Substitutions in an antibody Fv against a Sistotremastrum DRBM domain-containing protein

A serine in a surface loop of the target, a DRBM domain-containing protein from Sistotremastrum, lay where both chains of the starting antibody Fv converged, with strands to one side and a helix to the other. Every structure and binding outcome described here was computed, and none came from measurement.

Target sequence: MADFKAVILGHTFVSSTQKPYVTQLTELAAQNRVTLEWAEVREGPEQTTIWYCYPIVNGQAWASYNQAGSSKKEAKEKSAAETVRMLRRSNGGK

Starting Fv: VH: EVQLVQSGAEVKKPGESLKISCKGSGYTFTAYLIGWVRQMPGKGLEWMGFILPAKERANYAPSFQGQVTISADKSISTAYLQWSSLKASDTAMYYCARLGLRVPPGAFDSWGQGTLVTVSS VL: DIQMTQSPSSLSASVGDRVTITCRASQSVGRKLAWYQQKPGKAPKLLIYAADTLESGVPSRFSGSGSGTDFTLTISSLQPEDFATYYCQQGFIVPYTFGQGTKVEIK

Predicted structure:
């Protein structure tokens, strides 16, 4: 199994409104034969629904990168960004 | 109302197998990680691992990898902790607990009542 | 693995006292720190998550503070029902780890 955390740490991500982190992680996973899926959980009444998302990498939940949003898309993008941010933080400190 | 109800206390001999259960209700069972926590007599809490029932794949703490099996049957909203061959050192209280989804994550917001497992010759 | 160290291991206090328990992580856990209360023969109960946020239904006399490596649980005015063992737990990185516990006893 490829060490996808190491792959993410070695990759140069771009900050662009045209290339979301979800897209970049999806491409990177495919390039490295990593199965990337997402947990997507809806909670709350229909008018105040909250979506939670976090990555599932080769069938294992990366729950530490859970994020919330008013839509699946927003929650997923926040979780993708959090994944990149936290891995860099834990590897490089500051 | 979120509830996790565990199977009853067990008294076993070394070498026997055992499978204990944790039934969740009052929430979307398949959407939350269920963890298992060991508390040895007179000791603190140890995280053993968790499973996302929707994917039926578990993460284990290194010291428990290969020592136990964590599984789930999503059709009956139940998670399991299983030993193929019990040791006397497995004598402990075992809790299941649900990992909350509030951000930032990492806290267990609902706990089962515990299952006491006693393994003695 | 991130080691969580609580201080003190035990304490005696009177009803009405202000009680402070500390928790130190061996490396930064950001704000991914939870506090639990456990009474004898009972399951742990979540008191505080995200370092300082009270779980629903938890009395306001409980508070948490800190970030990074140093965290504090405070009970502003100890009540008879607060005699228990308290645990901190980091949720930053697996394996999730707990402090060794702090037993609070009545004086």
């Amino acid at each position: 199994m490829a060490d996808f955390k190491a792959v993410i740490l070695g990759h140069t991500f771009v900050s662009s409104t045209q290339k979301p982190y979800v897209t970049q992680l999806t491409e990177l996973a495919a390039q490295n034969r990593v199965t990337l899926e997402w947990a997507e959980v809806r909670e709350g009444p229909e008018q105040t629904t909250i979506w939670y998302c976090y990555p599932i990498v080769n069938g294992q939940a990366w729950a530490s990168y859970n994020q919330a949003g008013s839509s699946k898309k927003e929650a997923k993008e926040k979780s993708a960004a959090e994944t990149v941010r936290m891995l860099r933080r834990s590897n490089g400190g500051k | 109302e979120v509830q996790l109800v565990q199977s009853g206390a067990e008294v076993k001999k070394p070498g026997e197998s055992l499978k204990i259960s944790c039934k969740g209700s009052g929430y979307t069972f398949t959407a939350y990680l269920i963890g298992w926590v060991r508390q040895m007599p007179g000791k603190g809490l140890e995280w053993m691992g968790f499973i996302l029932p929707a994917k039926e794949r578990a993460n284990y703490a290194p010291s428990f990898q290969g020592q136990v099996t964590i599984s789930a049957d999503k059709s009956i909203s139940t998670a399991y902790l299983q030993w193929s061959s019990l040791k006397a050192s497995d004598t402990a209280m075992y809790y299941c607990a649900r990992l909350g989804l509030r951000v930032p994550p990492g806290a267990f917001d609902s706990w089962g009542q515990g299952t006491l497992v006693t393994v003695s010759s | 693995d991130i080691q969580m160290t609580q201080s003190p291991s035990s304490l005696s206090a009177s009803v009405g006292d202000r009680v402070t328990i500390t928790c130190r992580a061996s490396q930064s856990v950001g704000r991914k720190l939870a506090w639990y209360q456990q009474k004898p023969g009972k399951a742990p109960k979540l008191l505080i998550y995200a370092a300082d946020t009270l779980e629903s239904g938890v009395p306001s006399r409980f508070s948490g503070s800190g970030s990074g490596t140093d965290f504090t649980l405070t009970i502003s005015s100890l009540q008879p029902e607060d005699f228990a063992t308290y645990y901190c737990q980091q949720g930053f990185i697996v394996p999730y780890t707990f402090g060794q516990g702090t037993k609070v006893e009545i004086k």

Antibody residues carry HC for the heavy chain or LC for the light chain, and residues without a prefix belong to the target. Numbering is sequential along each chain and follows no antibody scheme. At the start, the HC covered the strands around V41, Y52 and I56 and the adjoining loop, while the LC hydrogen-bonded to the loop serine, S64, and reached the helix at E82 and M86. Each trial was compared with the baseline, the best design up to that point.

Trial 1, HC Y32H/P105R, sharply decreased predicted affinity. HC Y32 in CDR-H1 had hydrogen-bonded to E43, and HC P105 in CDR-H3 had rested against S64 and N66. The variant could not be placed reliably. Arginine may have crowded the target loop, but the two substitutions were not tested separately.

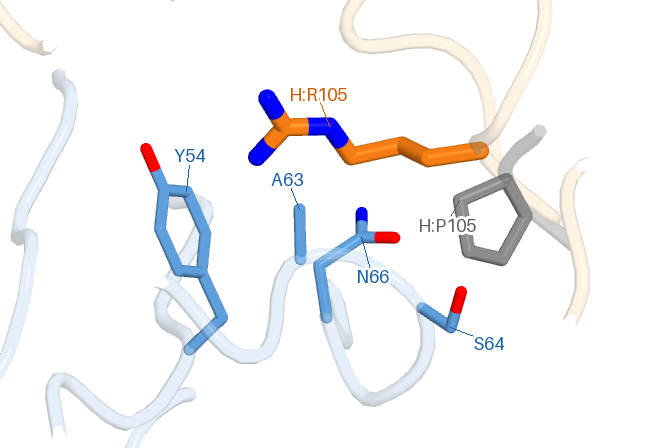
HC P105R is shown near Y54, A63, S64 and N66, with the old side chain gray, the new one orange and target residues blue. Dashes in these pictures mark polar contacts in a single prediction; only those that persist from model to model count as bonds in the text.

In trial 2, HC V103P was predicted to destabilize the complex. This CDR-H3 valine had lain against Q67. Proline restricts the backbone and may have altered the loop in this setting, although the modelled pose was too uncertain to show how.

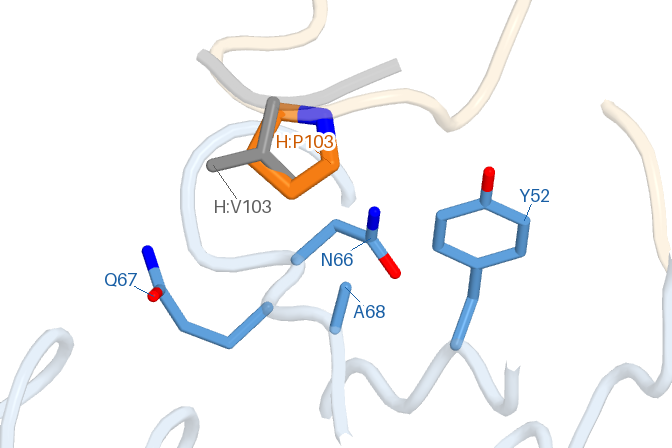
HC V103P is shown with Y52, N66, Q67 and A68.

Trial 3 made HC L101E, which was expected to be a much weaker binder. The CDR-H3 leucine had nestled against V41 and Y52 while its backbone hydrogen-bonded to N66. No dependable pose emerged for the glutamate. A likely reason is that a carboxylate pays heavily to leave water for a nonpolar surface, especially with acidic E43 nearby.

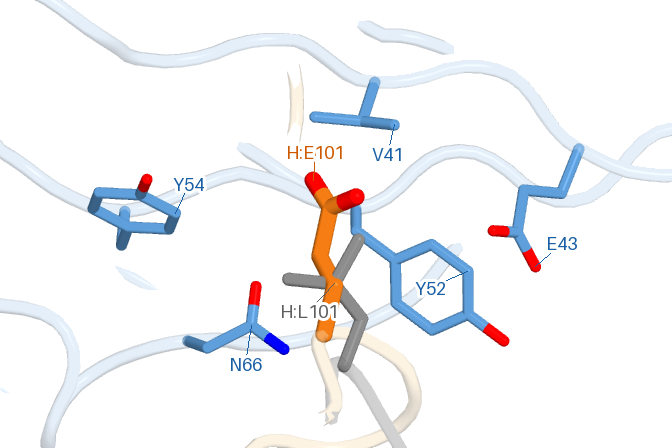
HC L101E is overlaid on the earlier pose beside V41, E43, Y52, Y54 and N66.

With HC K55L/L99F in trial 4, predicted affinity fell steeply. HC K55 in CDR-H2 had formed a salt bridge with E37 and leaned on I56, whereas HC L99 in CDR-H3 had only grazed A63. Leucine cannot pair with a glutamate, and phenylalanine needs extra room, so either substitution could have contributed. The new contacts remained uncertain.

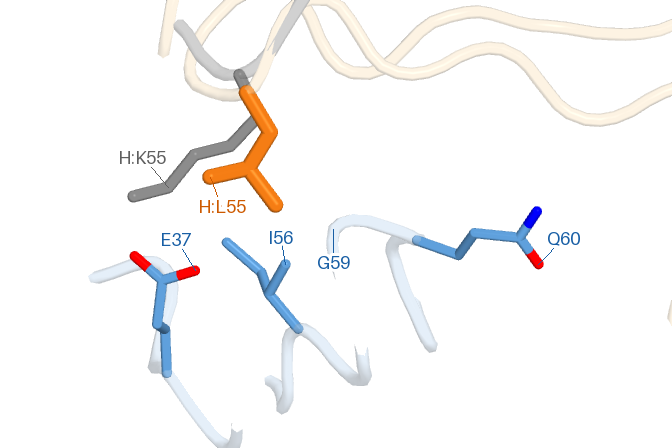
HC K55L is overlaid on the earlier pose near E37, I56, G59 and Q60.

Trial 5, HC L33F/R57I, was predicted to destabilize the complex severely. HC L33 in CDR-H1 had sat against A61, and HC R57 in CDR-H2 had just reached G59. A ring may have been too bulky beside A61, but without a trustworthy pose neither substitution could be singled out.

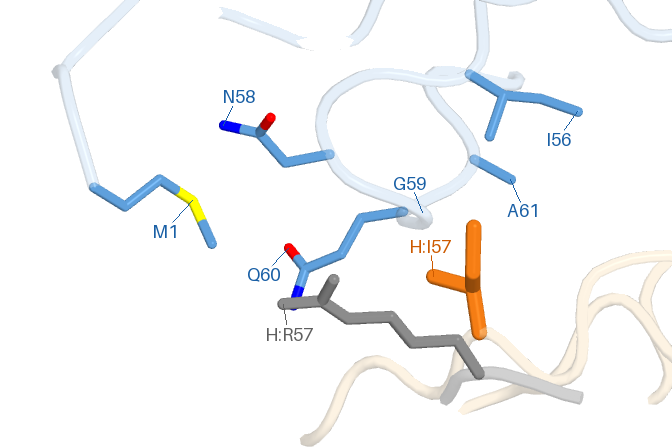
HC R57I is overlaid on the earlier pose beside I56, N58, G59 and Q60.

Trial 6 combined HC A31S/L52A with LC I93L/Y96R, and predicted affinity decreased greatly. HC A31 had contacted V41, and HC L52 had covered I56. In CDR-L3, LC I93 had brushed S64 and LC Y96 had hydrogen-bonded to it. The variant had no well-defined placement, perhaps because it offered the strands less nonpolar surface while bringing a charge near S64.

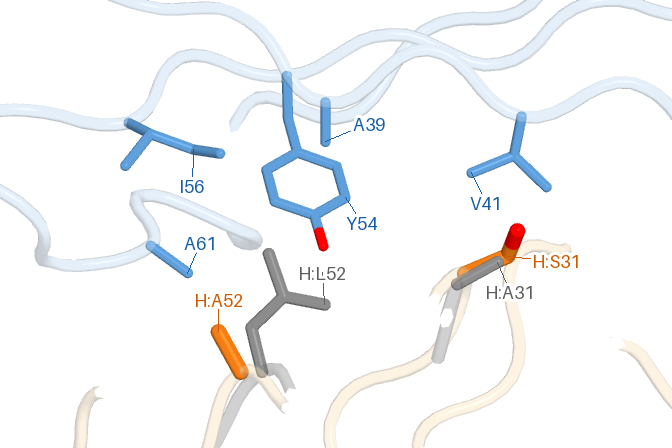
HC A31S/L52A is overlaid on the earlier pose with V41, Y54, I56 and A61.

LC Y96V, in trial 7, left predicted affinity about the same. Valine gave up the hydrogen bond to S64 and made no lasting contact. The Fv shifted, so that HC N59 lost its bond to the A61 backbone, while HC A31 and HC L101 gained contact with Y54 and HC L52 met A61. These gains may have offset the losses. The starting design remained the baseline.

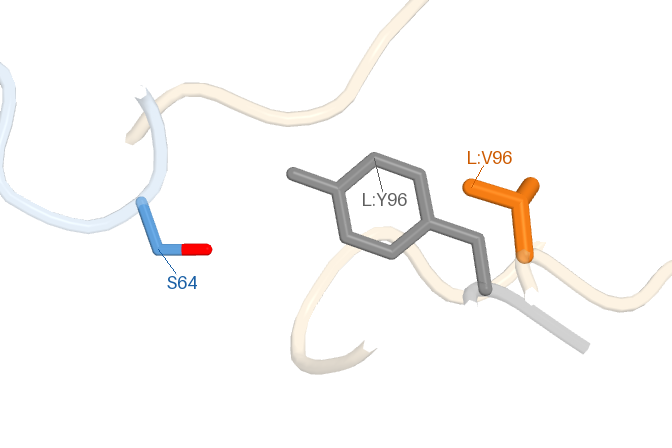
LC Y96V is shown beside S64.

Trial 8 made HC G106P, which was expected to be a much stronger binder. Neither residue touched the target consistently at this stage, so the contacts did not explain the gain. Glycine is very flexible and proline very constrained, and the exchange may have held CDR-H3 closer to its bound shape. This variant became the baseline.

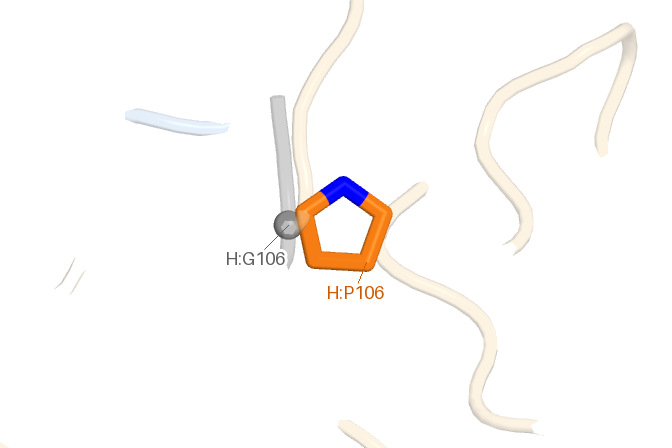
HC G106P is shown with no target residue close enough to be drawn.

In trial 9, HC L33H greatly decreased predicted affinity. In the new baseline, the leucine had fitted against Y54 as well as A61. Histidine yielded no reliable pose, suggesting that a polar ring suited this nonpolar spot poorly. Shape may also have mattered, since phenylalanine here had been part of the large loss in trial 5.

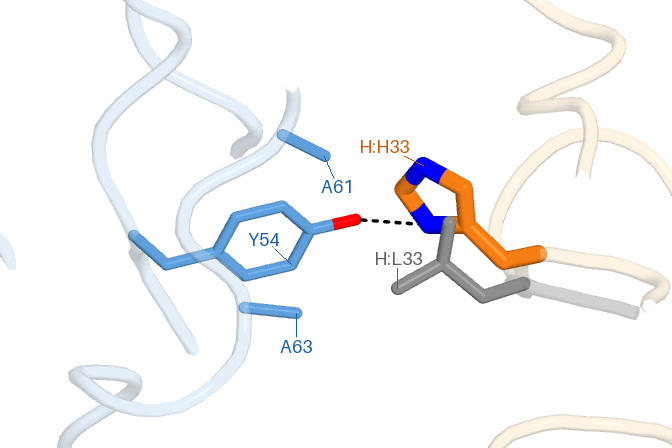
HC L33H is shown with Y54, A61 and A63.

Trial 10, HC R57W/V103K with LC F92Y/I93N, was predicted to destabilize the complex. HC W57 stayed against G59 but lost the arginine's hydrogen bond to the N58 backbone. HC K103 merely skimmed Y52, where valine had contacted Y52, N66 and Q67. In a shifted pose, LC Y92 added a hydrogen bond to the M86 backbone and LC N93 bonded to K5, but the new polar contacts apparently did not repay the losses.

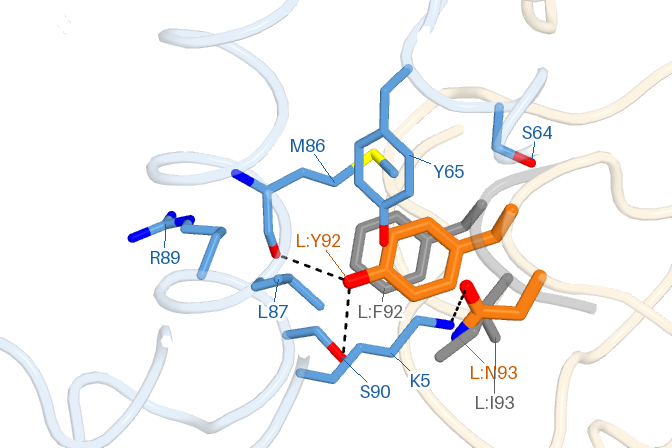
LC F92Y/I93N is shown near K5, S64, M86 and S90.

Trial 11 joined HC V103P to LC G30D/K32Y/F92A, and predicted affinity increased. In CDR-L1, LC D30 formed salt bridges with R85 and R89, where glycine had hardly reached R89, though it also came close to the like charge of E82. LC Y32 replaced the lysine's salt bridge to E82 with a hydrogen bond, kept the bond to the S64 backbone, and spread its ring across S64, Y65 and M86. LC A92 gave up packing against M86 and S90, and its backbone hydrogen bond moved from S64 to Y65.

HC P103 only brushed Y52, while neighbouring HC P104 gained contact with N66. The same substitution had been unfavorable alone in trial 2, so either its new surroundings accommodated it or the other changes outweighed it. All four were carried into the baseline, with their separate contributions unresolved.

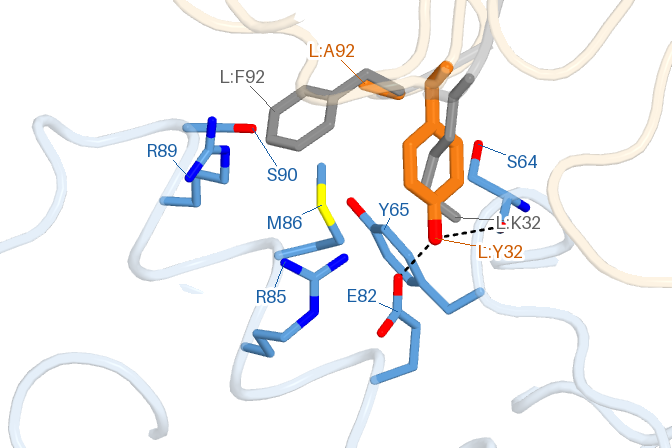
LC K32Y/F92A is shown with S64, Y65, E82, M86 and S90.

In trial 12, HC N59I/R102M was expected to bind about as well as the baseline. HC I59 kept contact with Q60 but lost the hydrogen bond to the A61 backbone. HC M102 settled against E43 and Y52, where arginine had scarcely met Y52. Gain and loss may have cancelled, and neither substitution was kept.

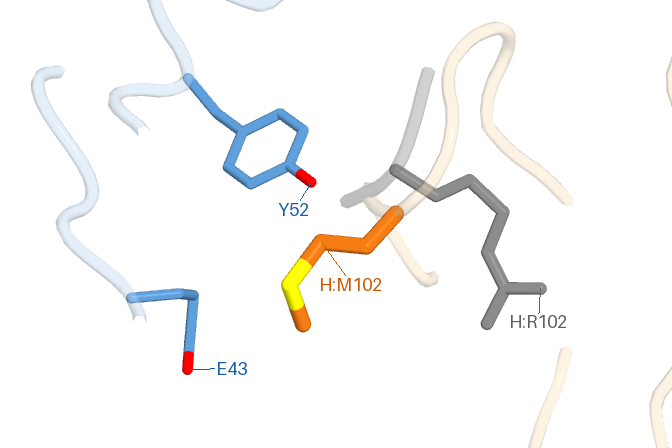
HC R102M is shown beside E43 and Y52.

Trial 13 paired HC Y32A with LC G91I, leaving predicted affinity essentially unchanged. Alanine lost the tyrosine's contacts with V41 and E43, while LC I91 retained the bond to S64, which came from its backbone. Elsewhere, some contacts were lost and others appeared, including a hydrogen bond from LC Q27 to S90. HC Y32 thus seemed dispensable in this combination, and the baseline stood.

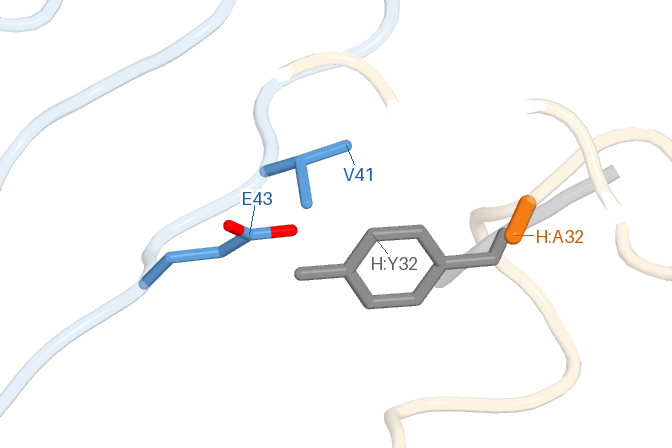
HC Y32A is shown beside V41 and E43.

Trial 14, HC F50Y/R57Y with LC Y32I/Y96R, was expected to give a weaker binder. HC Y50 gained a hydrogen bond to the A61 backbone, and HC Y57 bonded to E37 in place of N58. However, LC I32 retained only the contact with M86, losing S64, Y65 and E82, and LC R96 no longer bonded to S64. The LC losses plausibly outweighed the HC gains.

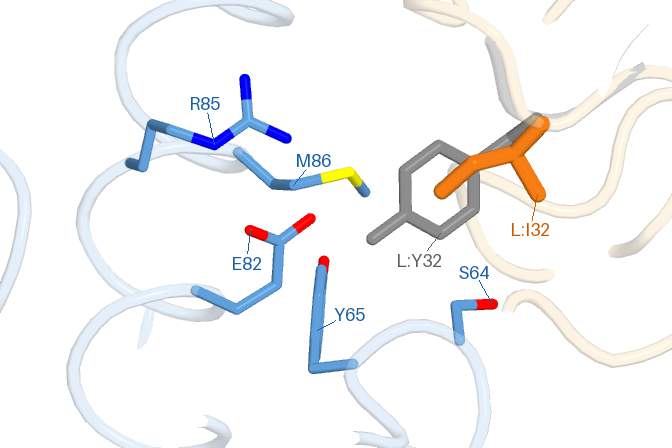
LC Y32I is shown with S64, Y65, E82, R85 and M86.

In trial 15, HC N59Q/R102W with LC D30H/Y32Q was predicted to destabilize the complex greatly. HC Q59 added a hydrogen bond to Q60, and HC W102 lay against I50 and Y52. LC H30 hydrogen-bonded to M86 and S90 but forfeited the salt bridges to R85 and R89, while LC Q32 lost Y65 and E82. Added HC contacts again seemed unable to compensate for a poorer match along the helix.

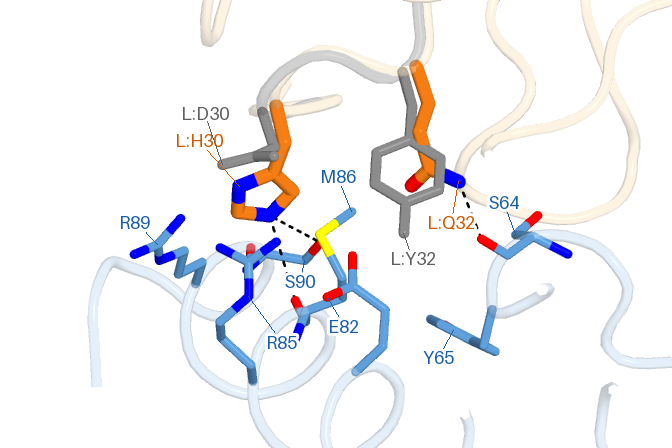
LC D30H/Y32Q is shown near S64, Y65, E82, R85, M86 and R89.

Trial 16, HC R57K with LC Y32Q, decreased predicted affinity. Lysine preserved the arginine's contacts with N58 and G59 and also reached Q60. Glutamine kept the bond to the S64 backbone but lost the ring's packing and the bond to E82, and HC P106 lost the contacts it had by then acquired with S64 and N66. Removal of the tyrosine was the likelier cause, though it was not isolated.

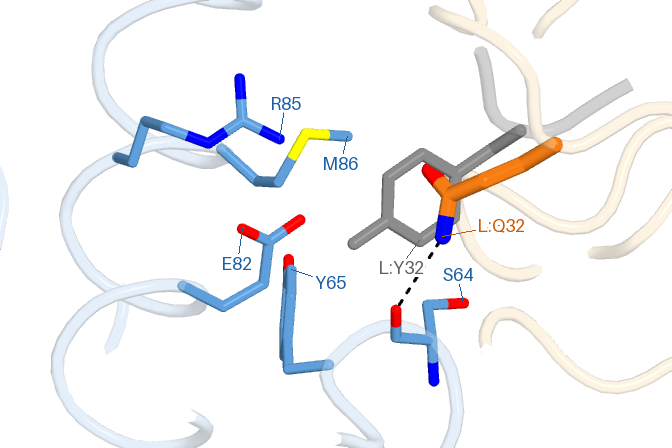
LC Y32Q is shown with S64, Y65, E82, R85 and M86.

Trial 17, HC R102Y with LC I93E, was predicted to stabilize the complex. HC Y102, like the arginine, only grazed Y52. LC E93 traded packing against S90 for a salt bridge with R89, which also engaged LC S28 and parted from LC D30. With LC D30 still paired to R85, each of these arginines had its own acidic partner, a plausible source of the gain. Both substitutions entered the baseline.

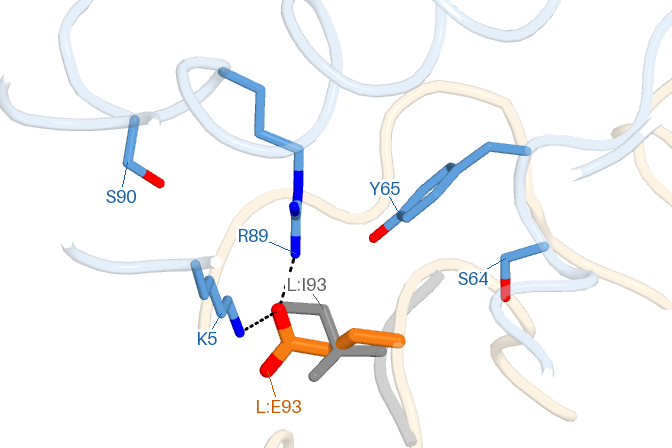
LC I93E is shown near K5, S64, Y65, R89 and S90.

That design was the best overall, carrying HC R102Y/V103P/G106P and LC G30D/K32Y/F92A/I93E. It was expected to be a much stronger binder than the starting Fv, and its interface was modelled with confidence.

Final Fv: VH: EVQLVQSGAEVKKPGESLKISCKGSGYTFTAYLIGWVRQMPGKGLEWMGFILPAKERANYAPSFQGQVTISADKSISTAYLQWSSLKASDTAMYYCARLGLYPPPPAFDSWGQGTLVTVSS VL: DIQMTQSPSSLSASVGDRVTITCRASQSVDRYLAWYQQKPGKAPKLLIYAADTLESGVPSRFSGSGSGTDFTLTISSLQPEDFATYYCQQGAEVPYTFGQGTKVEIK

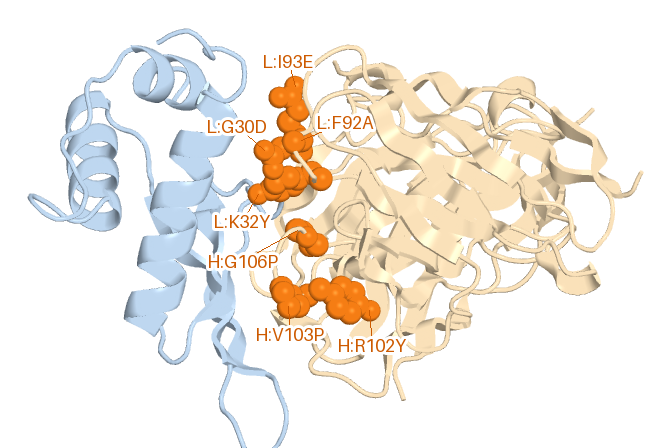
The final complex is shown with the target pale blue, the Fv pale orange and the side chains that differ from the start as orange spheres.

On the strands and adjoining loop, the predictions favored aliphatic side chains, with HC L101 against V41, Y52 and Y54 and HC L33 against A61. HC K55 supplied a positive partner for E37, though its role was never tested alone. The clearest single gain came from proline at HC 106, possibly through a stiffer CDR-H3. Toward the helix, the favored designs had a tyrosine at LC 32, its ring on S64 and M86 and its hydroxyl near E82, and acidic residues at LC 30 and LC 93 facing R85 and R89. The CDR-L3 backbone held S64 and Y65, for which small residues at LC 91 and LC 92 sufficed.

The predictions argued against an acid at HC 101, a ring at HC 33, and combinations that replaced LC Y32 with isoleucine or glutamine. HC Y32 and LC Y96 could each give way to a smaller nonpolar residue with little predicted change. Overall, the models favored a binder with nonpolar cover for the strands, a proline-rich CDR-H3 beside the S64 loop, and an aromatic ring flanked by acids along the helix.